# Mutating a nanobody against E. coli flavodoxin/ferredoxin–NADP reductase

The target is the FAD-binding FR-type domain of Escherichia coli flavodoxin/ferredoxin–NADP reductase.

Target sequence: ADWVTGKVTKVQNWTDALFSLTVHAPVLPFTAGQFTKLGLEIDGERVQRAYSYVNSPDNPDLEFYLVTVPDGKLSPRLAALKPGDEVQVVSEAAGFFVLD

Starting nanobody, numbered sequentially along the chain: EVQLVESGGGLVQPGGSLRLSCAASGRTSSINVMAWYRQAPGKGRELVAGITRGGSTKYADSVKGRFTISRDNAKNTLYLQMNSLRPEDTAVYYCVARVQPILTIDASDEDFFDYWGQGTLVTVSS

All structures and outcomes here are computed rather than measured, with each effect judged by comparing predicted interfaces.

## 1. Ile105→Val

Ile105, in the binder's CDR3, rests against target Val98. The predicted binding call for Ile105→Val is no change, so the starting sequence remains the working design.

The shorter valine touches target Leu99 instead and makes a backbone hydrogen bond with target Phe97, which may offset the lost contact.

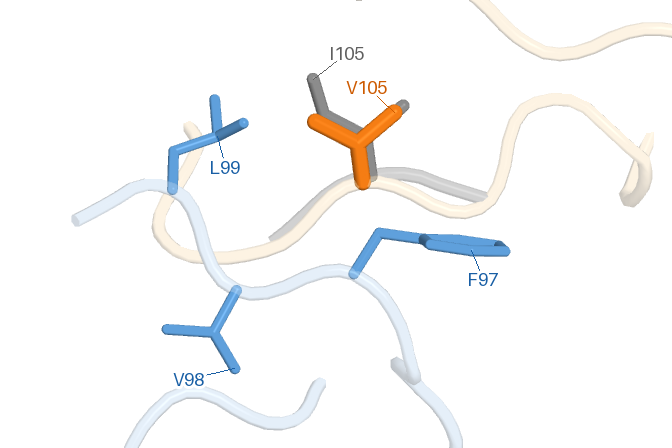
Ile105→Val beside target Phe97, Val98 and Leu99, with the old side chain gray, the new one orange and target residues blue. These views use one predicted model apiece and draw its polar contacts as dashes; the discussion ignores those that don't recur across predictions.

## 2. Ser56→Leu

Ser56, in CDR2, only grazes target Leu99. In the prediction, Ser56→Leu appears inconsequential for binding, and it is not kept.

Leucine does settle against target Leu99, but this hydrophobic pairing apparently adds little overall.

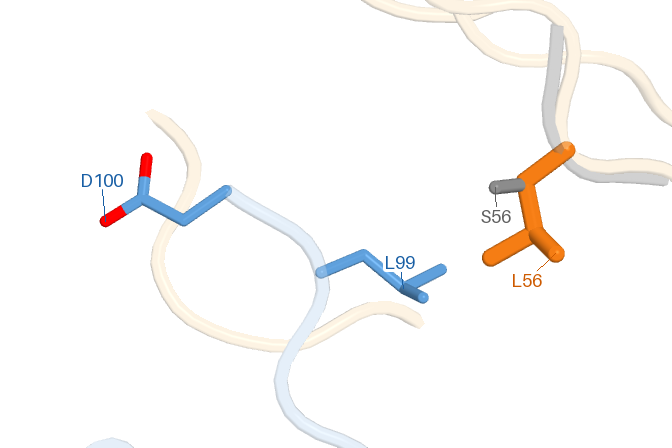
Ser56→Leu near target Leu99 and Asp100.

## 3. Tyr115→Arg

Tyr115, at the end of CDR3, lies against target Val69. The Tyr115→Arg mutant is expected to bind far less tightly than the working design.

No reliable complex emerges, so there are no new contacts to inspect. A flexible, charged side chain is probably a poor substitute for a ring covering a valine.

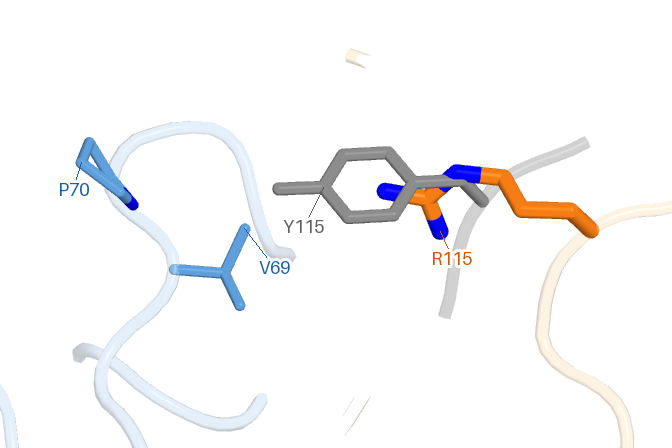
Tyr115→Arg near target Val69 and Pro70.

## 4. Ile102→Val

Ile102 sits in CDR3 without a consistent target contact. Ile102→Val improves predicted affinity, and this mutant becomes the working design.

Valine has no regular partner either. Elsewhere, binder Phe112 meets target Phe35, binder Asp114 leaves target Val69, and binder Glu1 moves away from the like-charged target Asp71. The benefit may come indirectly from how the loop sits, since contacts at the mutated position do not explain it.

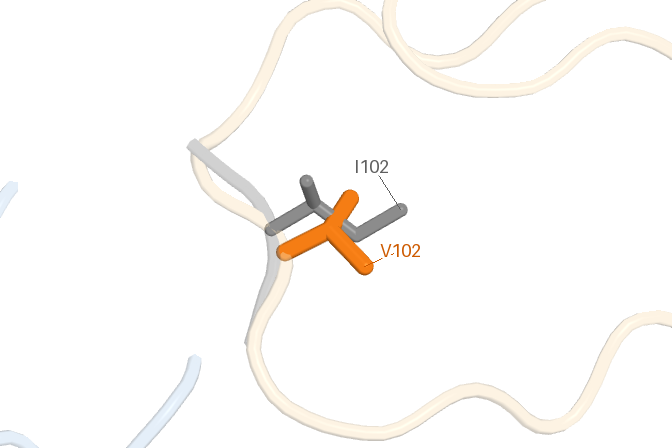
Ile102→Val, with no target residue close enough to be drawn.

## 5. Ser56→Leu/Asp109→Gln

Binder Ser56 now contacts target Leu99, while CDR3's Asp109 forms a salt bridge with target Lys37. The computed binding call for the pair is a loss.

Leu56 touches target Phe97, and Gln109 holds target Lys37 through a hydrogen bond alone. Losing the charge pairing is the likelier cause, since Ser56→Leu by itself is neutral, although that result comes from the starting background.

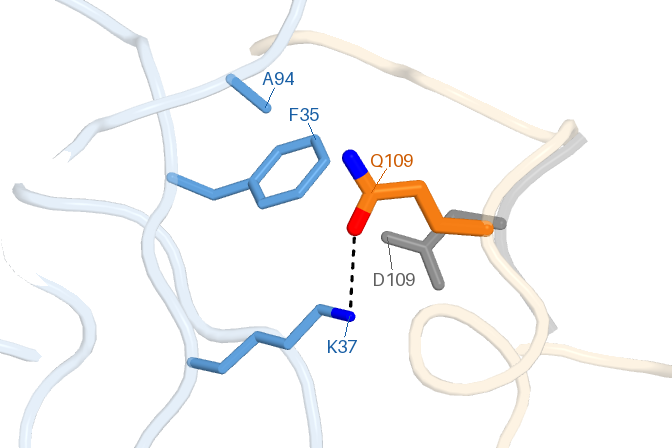
Asp109→Gln with target Phe35, Lys37 and Ala94.

## 6. Ile105→Val with Val102 present

In the working design, binder Ile105 touches target Val98 and shares a backbone hydrogen bond with target Phe96. This time Ile105→Val appears detrimental to predicted binding.

Valine trades both interactions for contact with target Leu99, and neighboring binder Thr104 loses its backbone-to-backbone bond with target Gly33. The working design seems to have more backbone pairing to lose than the start, which would explain why the same mutation fares differently.

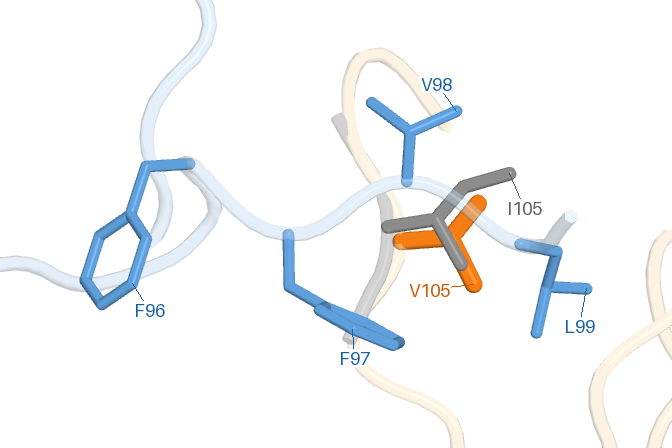
Ile105→Val alongside target Phe96, Phe97, Val98 and Leu99.

## 7. Asp111→Glu

CDR3's Asp111 nestles against target Lys37 and Gln48, with a salt bridge to the first and a hydrogen bond to the second. Its backbone also pairs with that of target Ala50. As modelled, the Asp111→Glu mutant should bind much less tightly than the working design.

The nanobody can no longer be placed with confidence. The charge is unchanged, so the extra methylene probably pushes the carboxylate out of a closely fitted polar network.

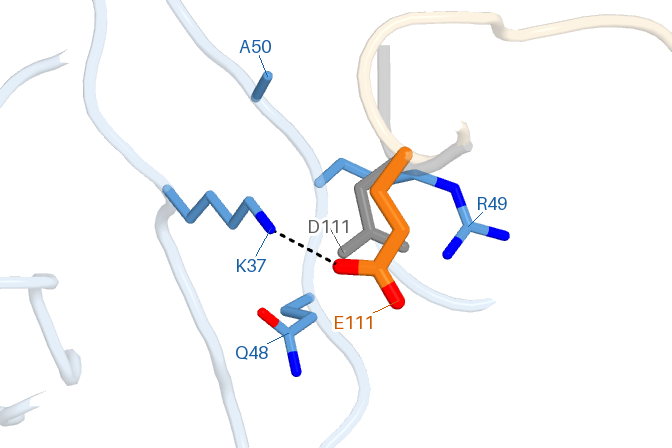
Asp111→Glu among target Lys37, Gln48, Arg49 and Ala50.

## 8. Leu103→Gly/Thr104→Tyr

In CDR3, Leu103 touches target Gly33 and Ser52. Binder Thr104 hydrogen-bonds to the backbone of target Gly33 and lies against that residue and target Gly95, Phe96 and Phe97. Together, the mutations improve predicted affinity, and both join the working design.

Gly103 hydrogen-bonds through its backbone to target Ser52. Tyr104 keeps the backbone pairing and packing and adds target Gln34, but loses threonine's side-chain hydrogen bond. Glycine may let the loop approach more closely, though this mutant alone cannot assign the credit.

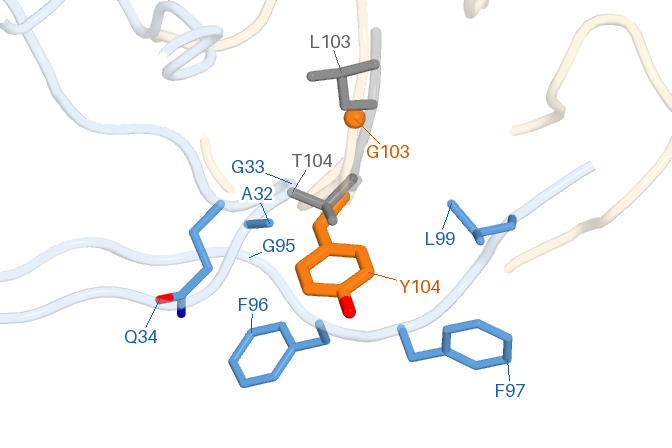
Leu103→Gly/Thr104→Tyr with target residues including Gly33, Gln34, Gly95, Phe96 and Phe97.

## 9. Thr52→Asp/Asp106→Ser

CDR2's Thr52 has no persistent target contact, and CDR3's Asp106 leans on target Phe35. The predicted binding call for this pair is a large loss.

There is no dependable bound arrangement. A new negative charge near target Asp100 could be responsible, as could reduced contact with target Phe35.

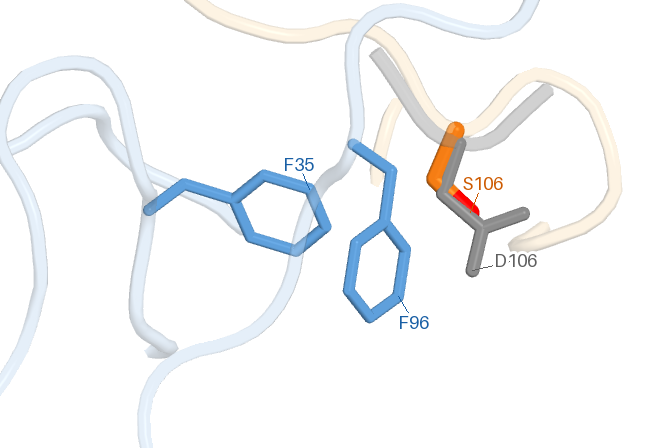
Asp106→Ser near target Phe35 and Phe96.

## 10. Arg98→Leu

Arg98, at the base of CDR3, hydrogen-bonds to the backbone of target Ala50. Arg98→Leu appears severely detrimental to modelled binding.

Leucine makes no lasting target contact, and binder Tyr104 loses touch with target Gln34 and Phe96. New packing elsewhere does not compensate. Arginine's reach and hydrogen-bond donors probably help anchor the loop.

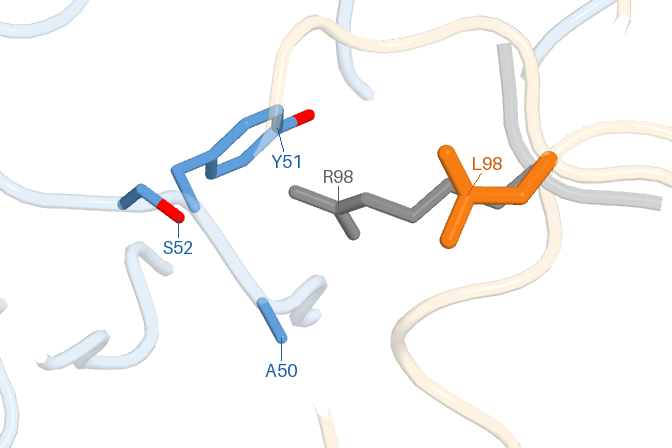
Arg98→Leu facing target Ala50, Tyr51 and Ser52.

## 11. Thr52→Lys/Gly103→Trp

Binder Thr52 lacks a regular partner, while binder Gly103 bonds through its backbone to target Ser52. This double mutant is predicted to bind far less tightly than the working design.

Its placement on the target is uncertain. Tryptophan plausibly cannot fit where glycine brings the backbone close, but the lysine may contribute too.

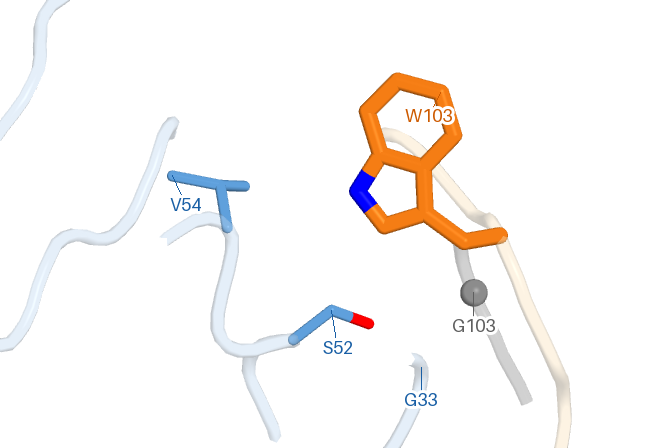
Gly103→Trp with target Gly33, Ser52 and Val54.

## 12. Thr52→Asn/Asp106→Ser

Binder Thr52, with no stable contact, now gets a neutral replacement, and binder Asp106, which touches target Phe35, again becomes serine. The combination sharply weakens predicted affinity.

Again no trustworthy complex forms. Added negative charge at binder position 52 therefore cannot explain both Asp106→Ser double mutants, and either mutation here could be at fault.

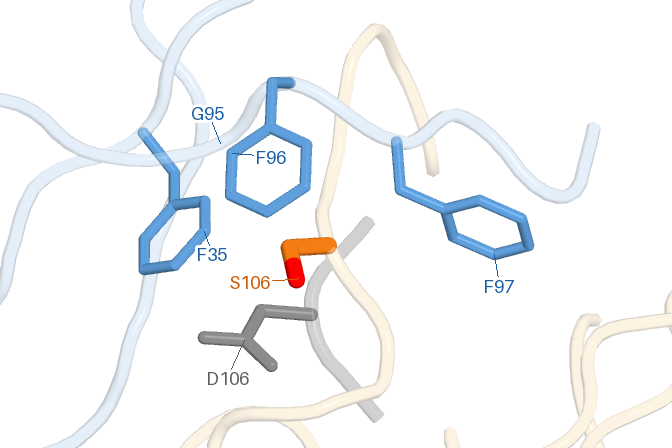
Asp106→Ser with target Phe35, Gly95, Phe96 and Phe97.

## 13. Arg98→Ile

Binder Arg98 donates its hydrogen bond to the backbone of target Ala50. The computed binding call for Arg98→Ile is a large loss.

This mutant finds no convincing position on the target. Like leucine, isoleucine is short and has no side-chain donor, which supports the idea that the long polar link matters.

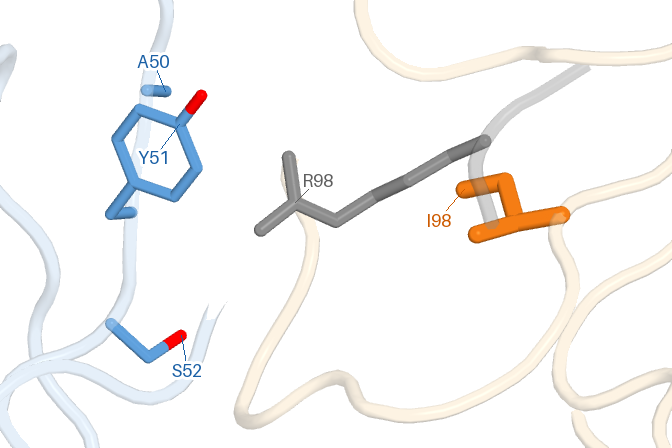
Arg98→Ile near target Ala50, Tyr51 and Ser52.

## 14. Tyr104→Thr/Phe113→Trp

Binder Tyr104 pairs with the backbone of target Gly33 and covers target Gly33, Gln34 and Gly95 through Phe97. CDR3's Phe113 just brushes target Arg49. The pair appears detrimental to predicted binding.

Thr104 adds hydrogen bonds to the backbones of target Gly33 and Ala94 but lacks the contacts with target Phe96 and Phe97. Trp113 still hardly reaches target Arg49. Nearby, binder Asp111 loses contact with that arginine, and binder Phe112 with target Phe35. The larger ring may disturb its neighbors, though this mutant does not separate the two mutations.

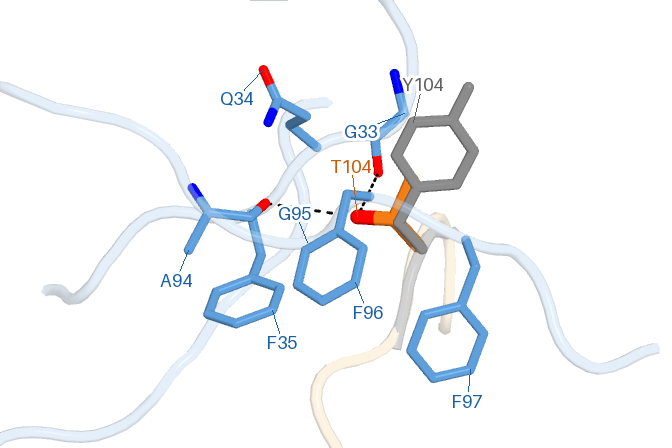
Tyr104→Thr with target Gly33 through Phe35 and Ala94 through Phe97.

## 15. Thr52→Asn

Binder Thr52, which has no consistent target contact, is now mutated alone. The Thr52→Asn mutant is expected to bind much less tightly than the working design.

Asparagine touches target Leu99 and Asp100 and hydrogen-bonds to their backbones, while binder Tyr104 loses target Phe96. These contacts do not readily explain so large a loss. Threonine may support the nanobody's local shape, which would fit the poor results of every mutant replacing it. The effect of Asp106→Ser alone remains unknown.

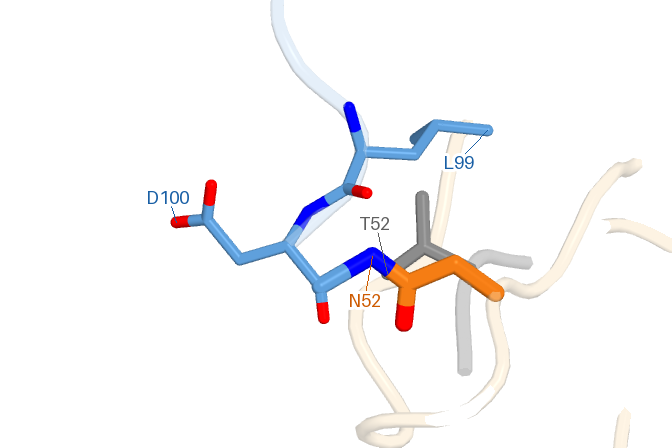
Thr52→Asn beside target Leu99 and Asp100.

## 16. Tyr104→Thr

Binder Tyr104, spanning target Gly33, Gln34 and Gly95 through Phe97, reverts to threonine with binder Phe113 left intact. Tyr104→Thr improves predicted affinity and is kept.

Threonine retains all those contacts and the backbone pairing, while its hydroxyl bonds to the backbones of target Gly33 and Ala94. A short polar side chain seems well suited to these loop backbones. By comparison, Phe113→Trp is the likely culprit in mutant 14, and Leu103→Gly the source of the gain in mutant 8.

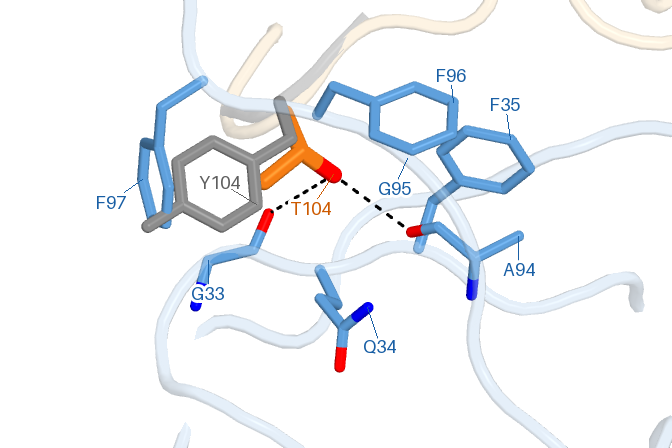
Tyr104→Thr among target Gly33, Gln34, Phe35 and Ala94 through Phe97.

## The final design and what the predictions favor

The best design is mutant 16, with far better predicted binding than the start and a confidently modelled interface. Its net mutations are Ile102→Val/Leu103→Gly.

Final sequence: EVQLVESGGGLVQPGGSLRLSCAASGRTSSINVMAWYRQAPGKGRELVAGITRGGSTKYADSVKGRFTISRDNAKNTLYLQMNSLRPEDTAVYYCVARVQPVGTIDASDEDFFDYWGQGTLVTVSS

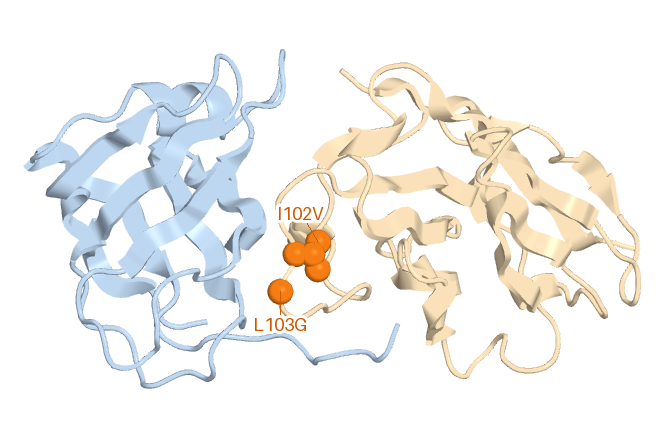
The whole final complex, with the target pale blue, the binder pale orange and side chains that differ from the start as orange spheres.

The predictions favor a CDR3 that lies close to the target's backbone. In the binder, that means valine at 102, glycine at 103 beside target Ser52, and threonine at 104 bonding to target Gly33 and Ala94. They also favor a long donor, binder Arg98, reaching target Ala50, and short acidic side chains, binder Asp111 and probably Asp109, at target Lys37. For hydrophobic contact, they prefer binder Ile105 on target Val98 and binder Tyr115 on target Val69. In CDR2 they favor keeping Thr52, which hydrogen-bonds to target Asp100 in the final complex.

The binder changes they disfavor are aliphatic residues at 98, a longer acid at 111, arginine at 115 and tryptophan at 113, with bulk at 103 also suspect. Extra contacts alone, as with binder Leu56 or Asn52, do not ensure better predicted binding.